# Mutating a minibinder against a phosphatase-like domain

The target is the beta-lactamase hydrolase-like protein phosphatase-like domain-containing protein from Betaproteobacteria.

Target sequence: MKINKINEEISVSEQINVDDLKIIKDAGFNTIICNRPDNESADQTPQEIIKSAAESVGLNYSFIPIFPGQFTQQAVDEFNEIFLEKENGPIFAYCRTGTRSCTLWALANRDKMSGNEIVEQAKGAGYDLSQLFL

Starting binder sequence: QNFFSEKEIEQIVDFAMFFYLQQNGGDLENFDEDEFKAAVVEVFQRAMRRKQRQQPVSEQQQQRAFERTLREMRRQIRYLRRERRRRR

A model of the two together, with the target as the first chain:
Amino acid sequence: MKINKINEEISVSEQINVDDLKIIKDAGFNTIICNRPDNESADQTPQEIIKSAAESVGLNYSFIPIFPGQFTQQAVDEFNEIFLEKENGPIFAYCRTGTRSCTLWALANRDKMSGNEIVEQAKGAGYDLSQLFL
Amino acid sequence: QNFFSEKEIEQIVDFAMFFYLQQNGGDLENFDEDEFKAAVVEVFQRAMRRKQRQQPVSEQQQQRAFERTLREMRRQIRYLRRERRRRR
């Protein structure tokens, strides 16, 4: 599992498994956000199993499923309720490849950061958001 | 081998769906597959042009990347249809 750091508040990743939760906790994260709807792939660990594993090591957990391309205002609002509460951070968010998690962060921060800064931070994490924000 | 990573292919189709929904008021009830495919082609072409500025891409590499993108597009359409049926 690879931790793709966007900044001090959030990192994103591809799909994780149960064994990853202790590593994530030991790396200093406080909250898991799952952005991946269940049943996208046959080998996908269900979100409820990840939730149980996260809670067992003392991580907070939220499920904010993002269907491909479907970035709703409701999802942005749910993300912000978690992200803007500093006690929840640092946040680890995941989906299939991390792209939807990174994009959701970018959309949630579009009024607080320039498009260039968003694209640069995403690029540092390994994600090219230029077609959306430049 | 694979000019676009799995992540890049997923991103092209995700962004195309995002743009499609922006153009169609967020409405999936009257989903137009041809319009969505056109968005996928446009986003793919922008991504290809950006990569080509970094280095040349053979026609075989371009065709392979396009076929992978269309396969991902069809996968997302099937997923969308399955999810729509479940909500009915």

Every structure and outcome here comes from computational prediction, not from measurement.

## Trial 1: Q11→Y

The binder with Q11→Y is a weaker predicted hit than the starting design. In binder helix 1, Q11 rests against target T99 and hydrogen-bonds to the backbone of target D128. Tyrosine touches that aspartate but keeps neither original interaction, suggesting that the ring is too bulky here. The starting design stays.

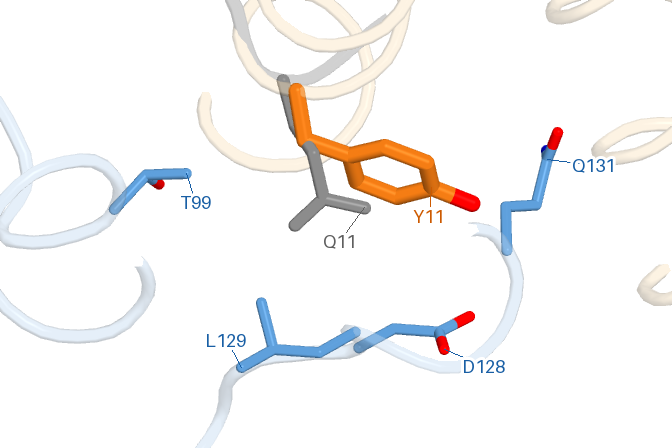
Q11→Y near target T99 and D128, with the old side chain gray, the new one orange and target residues blue. Each close-up shows one of several predicted models, with close polar atoms joined by dashes; a bond that most other predictions lack is treated as absent in the text.

## Trial 2: D14→W + M17→I

D14→W + M17→I is predicted to render the binder far less potent at binding the target. Both helix 1 positions gain neighbors: W14 extends beyond target P68 to much of the I66–F71 loop and R100, while I17 adds target P68 to G69. Binder E10, however, loses its salt bridge to target R100. More contact need not mean a better fit, and the pair is dropped.

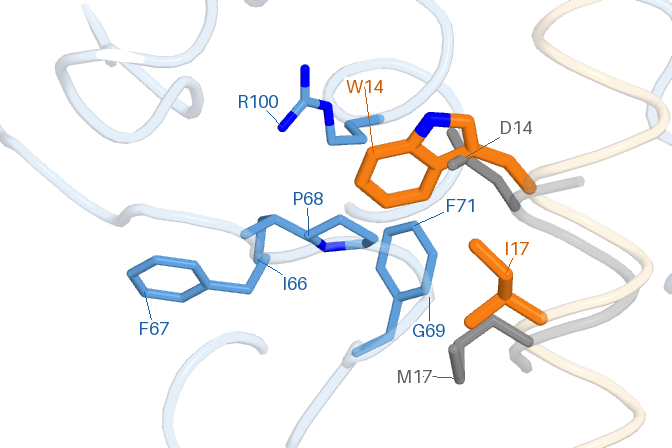
D14→W + M17→I beside target F67, P68, G69, F71 and R100.

## Trial 3: R50→Y + R82→M

Due to R50→Y + R82→M, the modelled interaction is undermined. In binder helix 2, R50 forms a salt bridge with target D128 and a hydrogen bond with target S130; in helix 3, R82 bonds to the backbone of target N39. Neither replacement engages the target consistently. Either loss could explain the result, and both arginines stay.

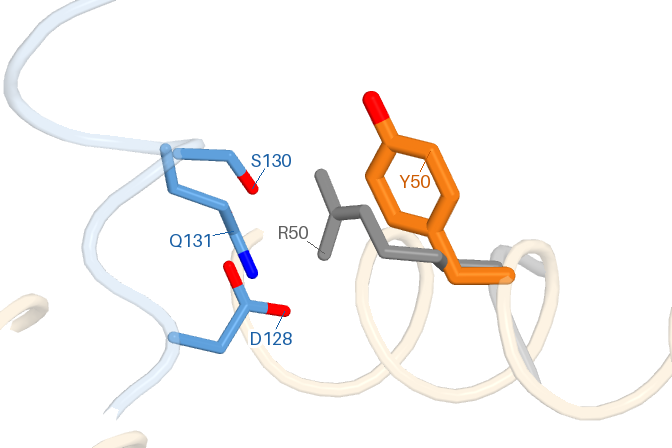
R50→Y near target D128, S130 and Q131.

## Trial 4: V43→L + R75→D

With V43→L + R75→D, the binder's predicted affinity stays about where it was. Binder position 43 loses its backbone hydrogen bond to target Q131, while D75 removes a positive charge from beside target R96. The lost bond and the relieved repulsion may offset each other. Neither mutation is kept.

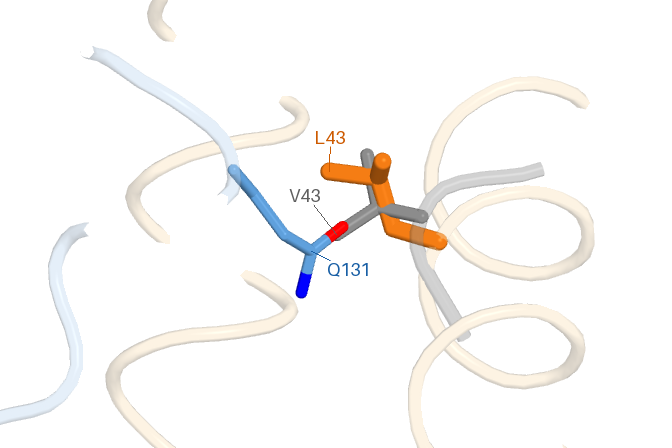
V43→L beside target Q131.

## Trial 5: F19→W

For the F19→W variant, binding is expected to deteriorate. Either ring in helix 1 lies against target L132, so the larger one gains no partner, and binder D14 loses touch with target P68. Tryptophan may shift how the helix sits. F19 is retained.

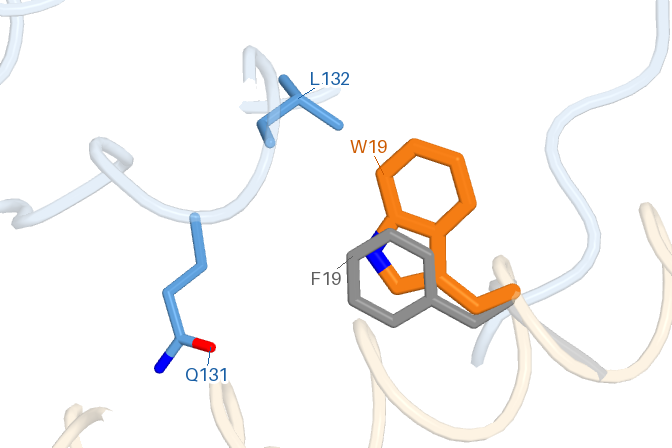
F19→W near target Q131 and L132.

## Trial 6: D14→Q + Y79→F

The binder with D14→Q + Y79→F is a stronger predicted hit than the best design so far. The longer, neutral Q14 keeps contact with target P68 and reaches target R100. In helix 3, F79 holds on to target E40, F67 and P68 and adds P37 and N39, perhaps because the ring settles closer without its hydroxyl. The two effects cannot be separated, and both mutations are carried forward.

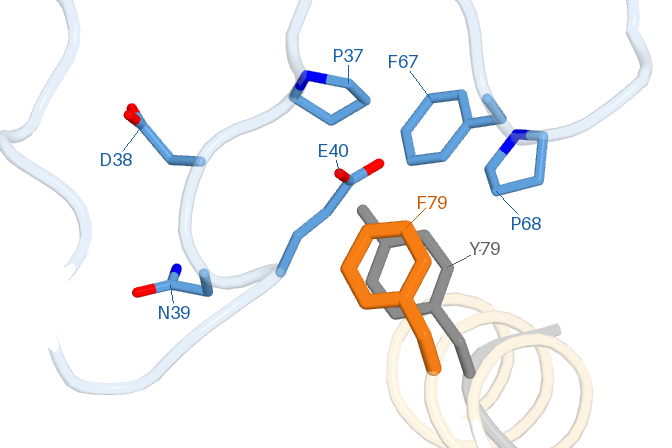
Y79→F among target P37, N39, E40, F67 and P68.

## Trial 7: E10→R + A47→P

E10→R + A47→P is predicted to make the binder far less potent than the best design so far. The variant cannot be placed reliably on the target, so its contacts are unknown. Binder E10 forms a salt bridge with target R100, which arginine would probably repel, and proline may kink binder helix 2. Both mutations are discarded.

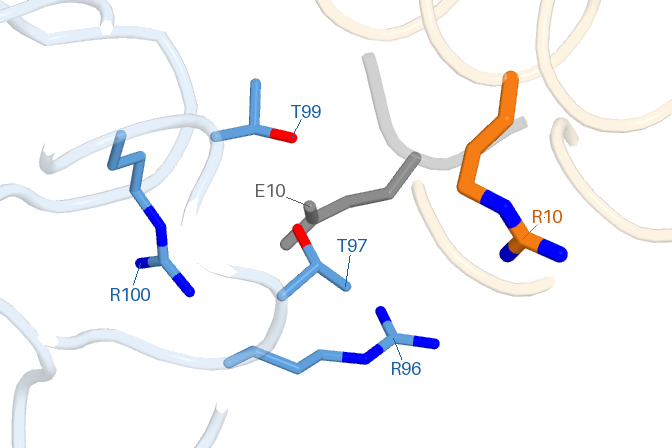
E10→R, laid onto the earlier design's pose, near target R96, T97 and R100.

## Trial 8: E10→W + Q76→N

Due to E10→W + Q76→N, the computed interaction is weakened. Binder W10 lies against target P68, R96 and T97 but gives up glutamate's hydrogen bond to target T97 and salt bridge to R100. Binder position 76 still meets target P68. The missing acid is a plausible cause, though it is not isolated, and the pair is dropped.

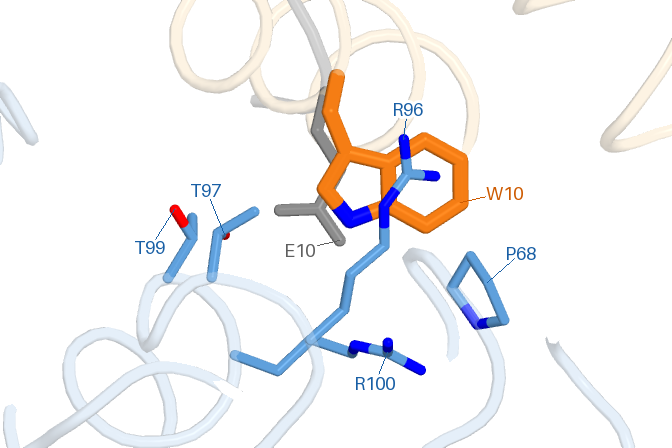
E10→W beside target P68, R96, T97 and R100.

## Trial 9: F19→N + L21→K

With F19→N + L21→K, predicted affinity falls. Binder F19 and L21 sit against target L132 and Q70 respectively, whereas their polar replacements only graze those partners. Helix 1 probably misses the nonpolar surface, and neither mutation is kept.

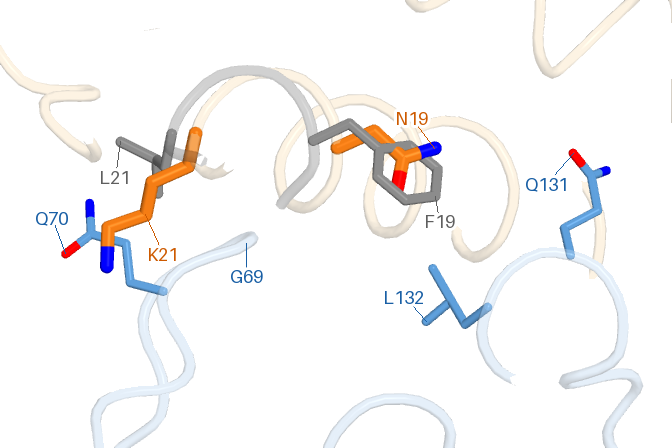
F19→N + L21→K near target G69, Q70, Q131 and L132.

## Trial 10: F19→T

For the F19→T variant, modelled binding deteriorates. The short threonine no longer holds contact with target L132. Together with the tryptophan and asparagine variants, this suggests that the site needs a hydrophobic group of about phenylalanine's size. Binder F19 stays.

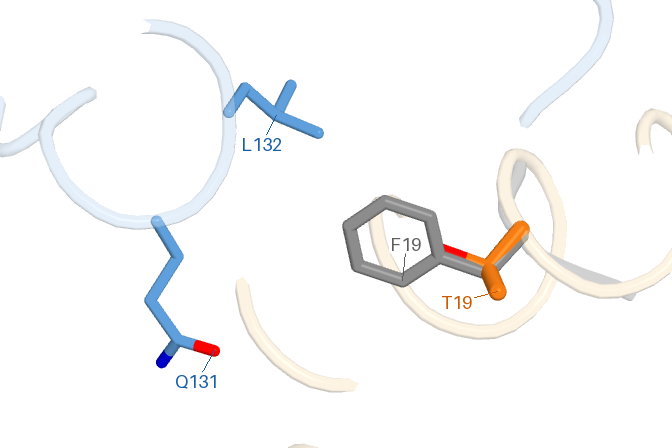
F19→T near target Q131 and L132.

## Trial 11: E72→I

The binder with E72→I is a far weaker predicted hit than the best design so far. In helix 3, E72 pairs with target R96; isoleucine cannot form that salt bridge and finds no other partner. Binder F79 also loses target P68, so the bridge may help position the helix. The glutamate is retained.

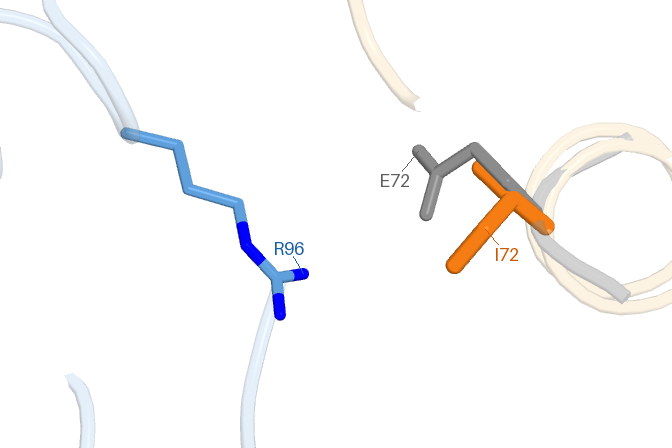
E72→I beside target R96.

## Trial 12: A47→G

A47→G is predicted to leave the binder about equally potent. Alanine and glycine at this helix 2 position both merely brush target Q131, so the methyl group seems to add little. Binder E6 loses its salt bridge to target R96 without evident cost. The mutation is not adopted.

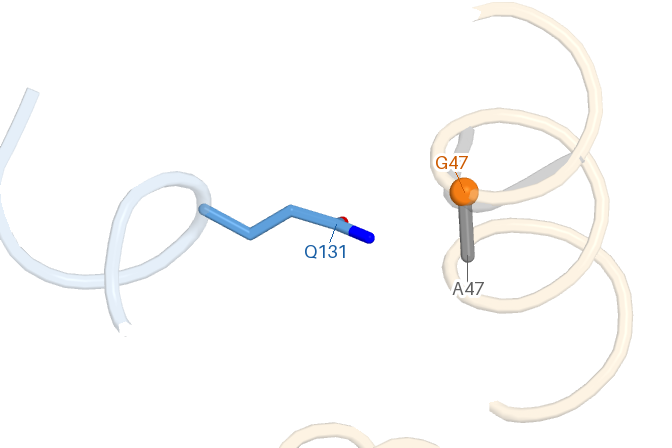
A47→G beside target Q131.

## Trial 13: F18→I + Q76→E

Due to F18→I + Q76→E, the predicted interaction is undermined. In helix 1, I18 keeps the ring's partners, target F71 and L132, and adds G69. Binder E76 still meets target P68, while binder Q14 shifts from that proline to target F71 and T103. These contacts do not clearly explain the decline. Both mutations are dropped.

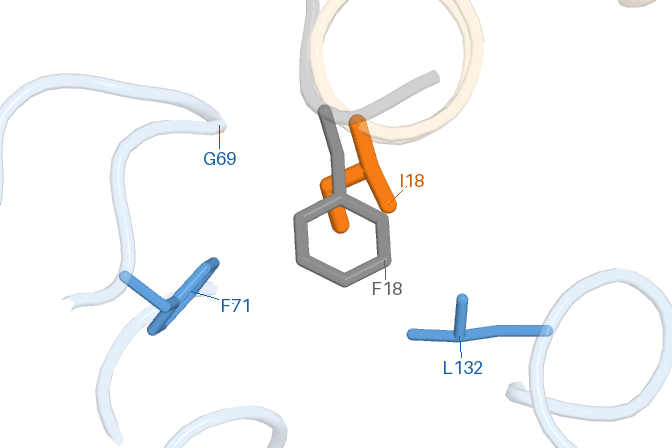
F18→I among target G69, F71 and L132.

## Trial 14: E72→W

With E72→W, computed affinity falls. Tryptophan lies against target R96 but cannot pair with its charge, and binder F79 loses target P37 and P68. Keeping some contact with the arginine may explain why this costs less than isoleucine does. Binder E72 stays.

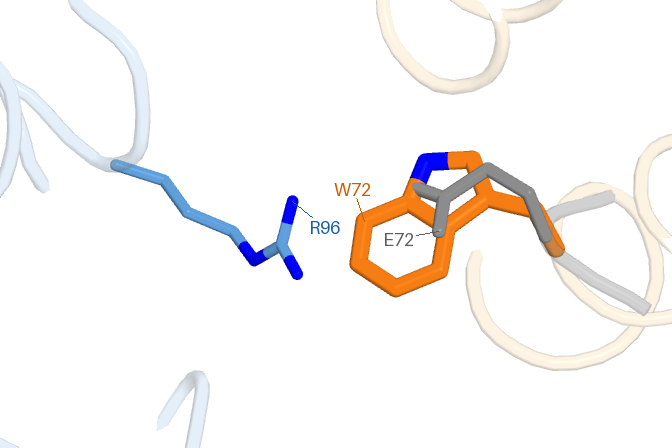
E72→W beside target R96.

## Trial 15: A47→S + F79→N

For the A47→S + F79→N variant, binding is expected to deteriorate sharply. Binder S47 gains a hydrogen bond to target Q131, but N79 lets go of both target loops that phenylalanine spans, P37–E40 and F67–P68. Losing the ring is the likelier cause, although the mutations come together. Neither is kept.

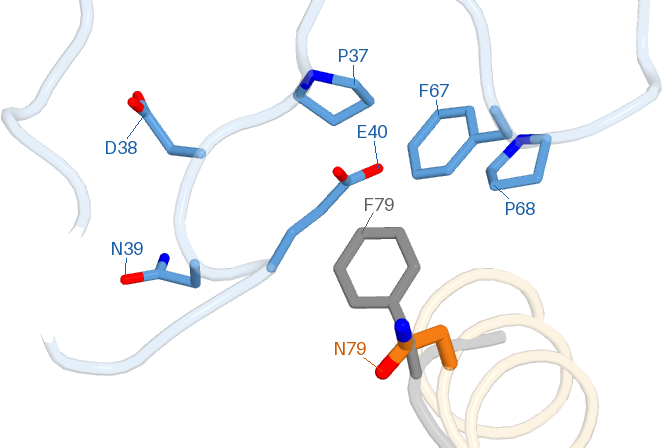
F79→N among target P37, N39, E40, F67 and P68.

## Trial 16: E10→D

The binder with E10→D is a stronger predicted hit than the best design so far. Aspartate keeps the negative charge and the hydrogen bond to target T97, but pairs with target R96 instead of R100. Binder M17 gains target P68, and binder R50 regains a hydrogen bond to target S130. An acid shorter by one methylene may let helix 1 sit more snugly. D10 is carried forward.

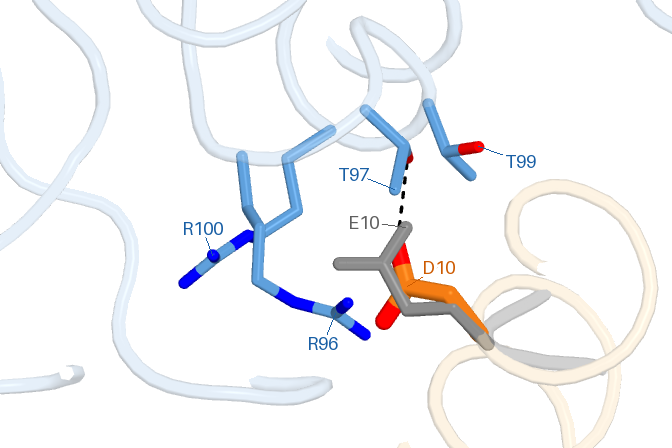
E10→D near target R96, T97 and R100.

## Trial 17: Q11→T

Q11→T is predicted to leave the binder about as potent as the best design so far. Threonine keeps contact with target T99 and hydrogen-bonds to it instead of to the backbone of target D128, while binder K7 loses its bond to target G126. Unlike tyrosine, a small polar residue seems an adequate substitute, but with no gain, binder Q11 stays.

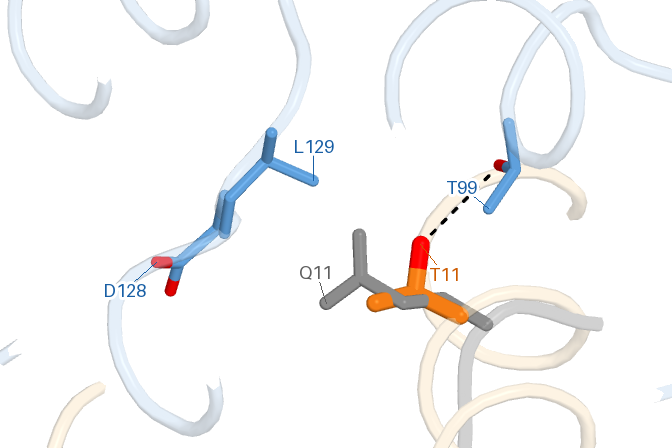
Q11→T near target T99, D128 and L129.

## Trial 18: F18→I + F79→H

Due to F18→I + F79→H, the modelled interaction is weakened. Binder I18 again touches target G69, F71 and L132. The smaller, more polar H79 retains only target F67, and binder L80 loses target F67 and P68. Histidine appears to fill the site poorly, though I18 may share the blame. The pair is discarded.

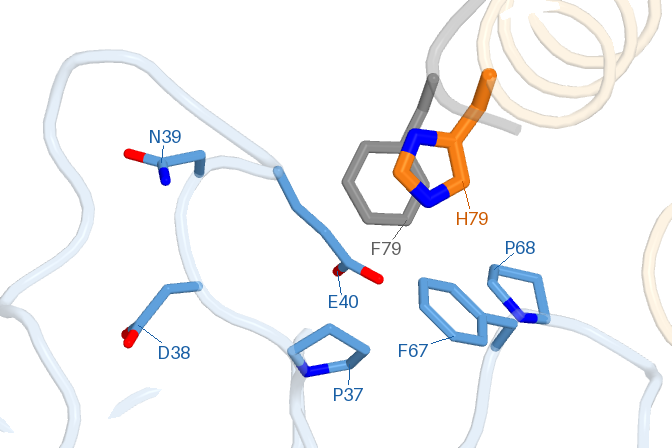
F79→H among target P37, N39, E40, F67 and P68.

## Trial 19: Q76→R

With Q76→R, predicted affinity falls steeply. This helix 3 position still touches target P68, but binder M17 loses that proline, and binder F79 loses target P37 and N39. The long, positive side chain may crowd its neighbors or be repelled by target R96. The mutation is dropped.

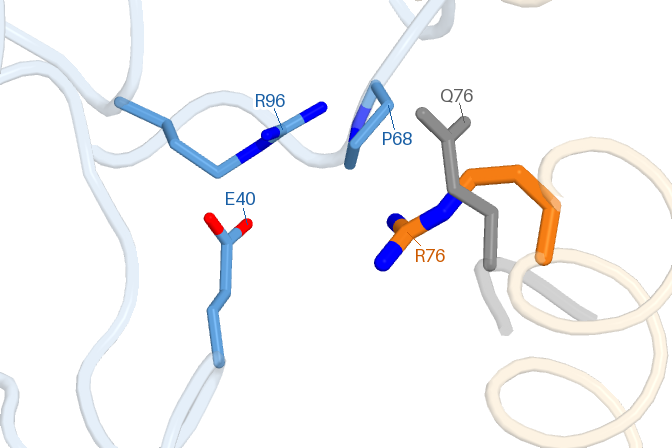
Q76→R near target E40, P68 and R96.

## What this target wants from a binder

The best design overall carries E10→D + D14→Q + Y79→F. It is predicted to bind better than the starting design, and its interface is modelled with confidence.

Final binder sequence: QNFFSEKEIDQIVQFAMFFYLQQNGGDLENFDEDEFKAAVVEVFQRAMRRKQRQQPVSEQQQQRAFERTLREMRRQIRFLRRERRRRR

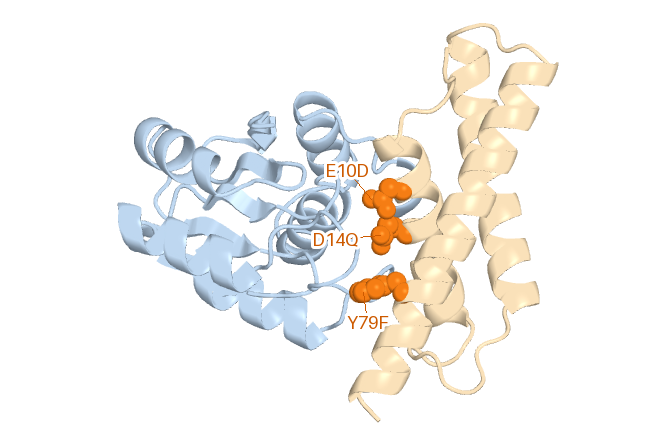
The final complex, with the target pale blue, the binder pale orange and side chains that differ from the start as orange spheres.

The predictions favor acids facing target R96: aspartate at binder position 10, which also bonds to target T97, and glutamate at binder position 72. They favor phenylalanine at binder position 79, spanning the target loops around P37 and F67, and at position 19, against target L132. Binder F15 and F18 share that hydrophobic patch, although F15 is untested and F18 is changed only in pairs.

Modest polar side chains suit the positions in between: glutamine or threonine at binder position 11, and glutamine at 76 and, on paired evidence, 14. Binder R50 and R82 appear worth keeping together for their polar contacts.

The predictions argue against removing either acid, shrinking the rings at binder positions 19 and 79 to polar groups, placing larger aromatics at 11 or 19, and putting arginine at 76. Tryptophan at 14 and proline at 47 are also suspect, though neither is tested alone.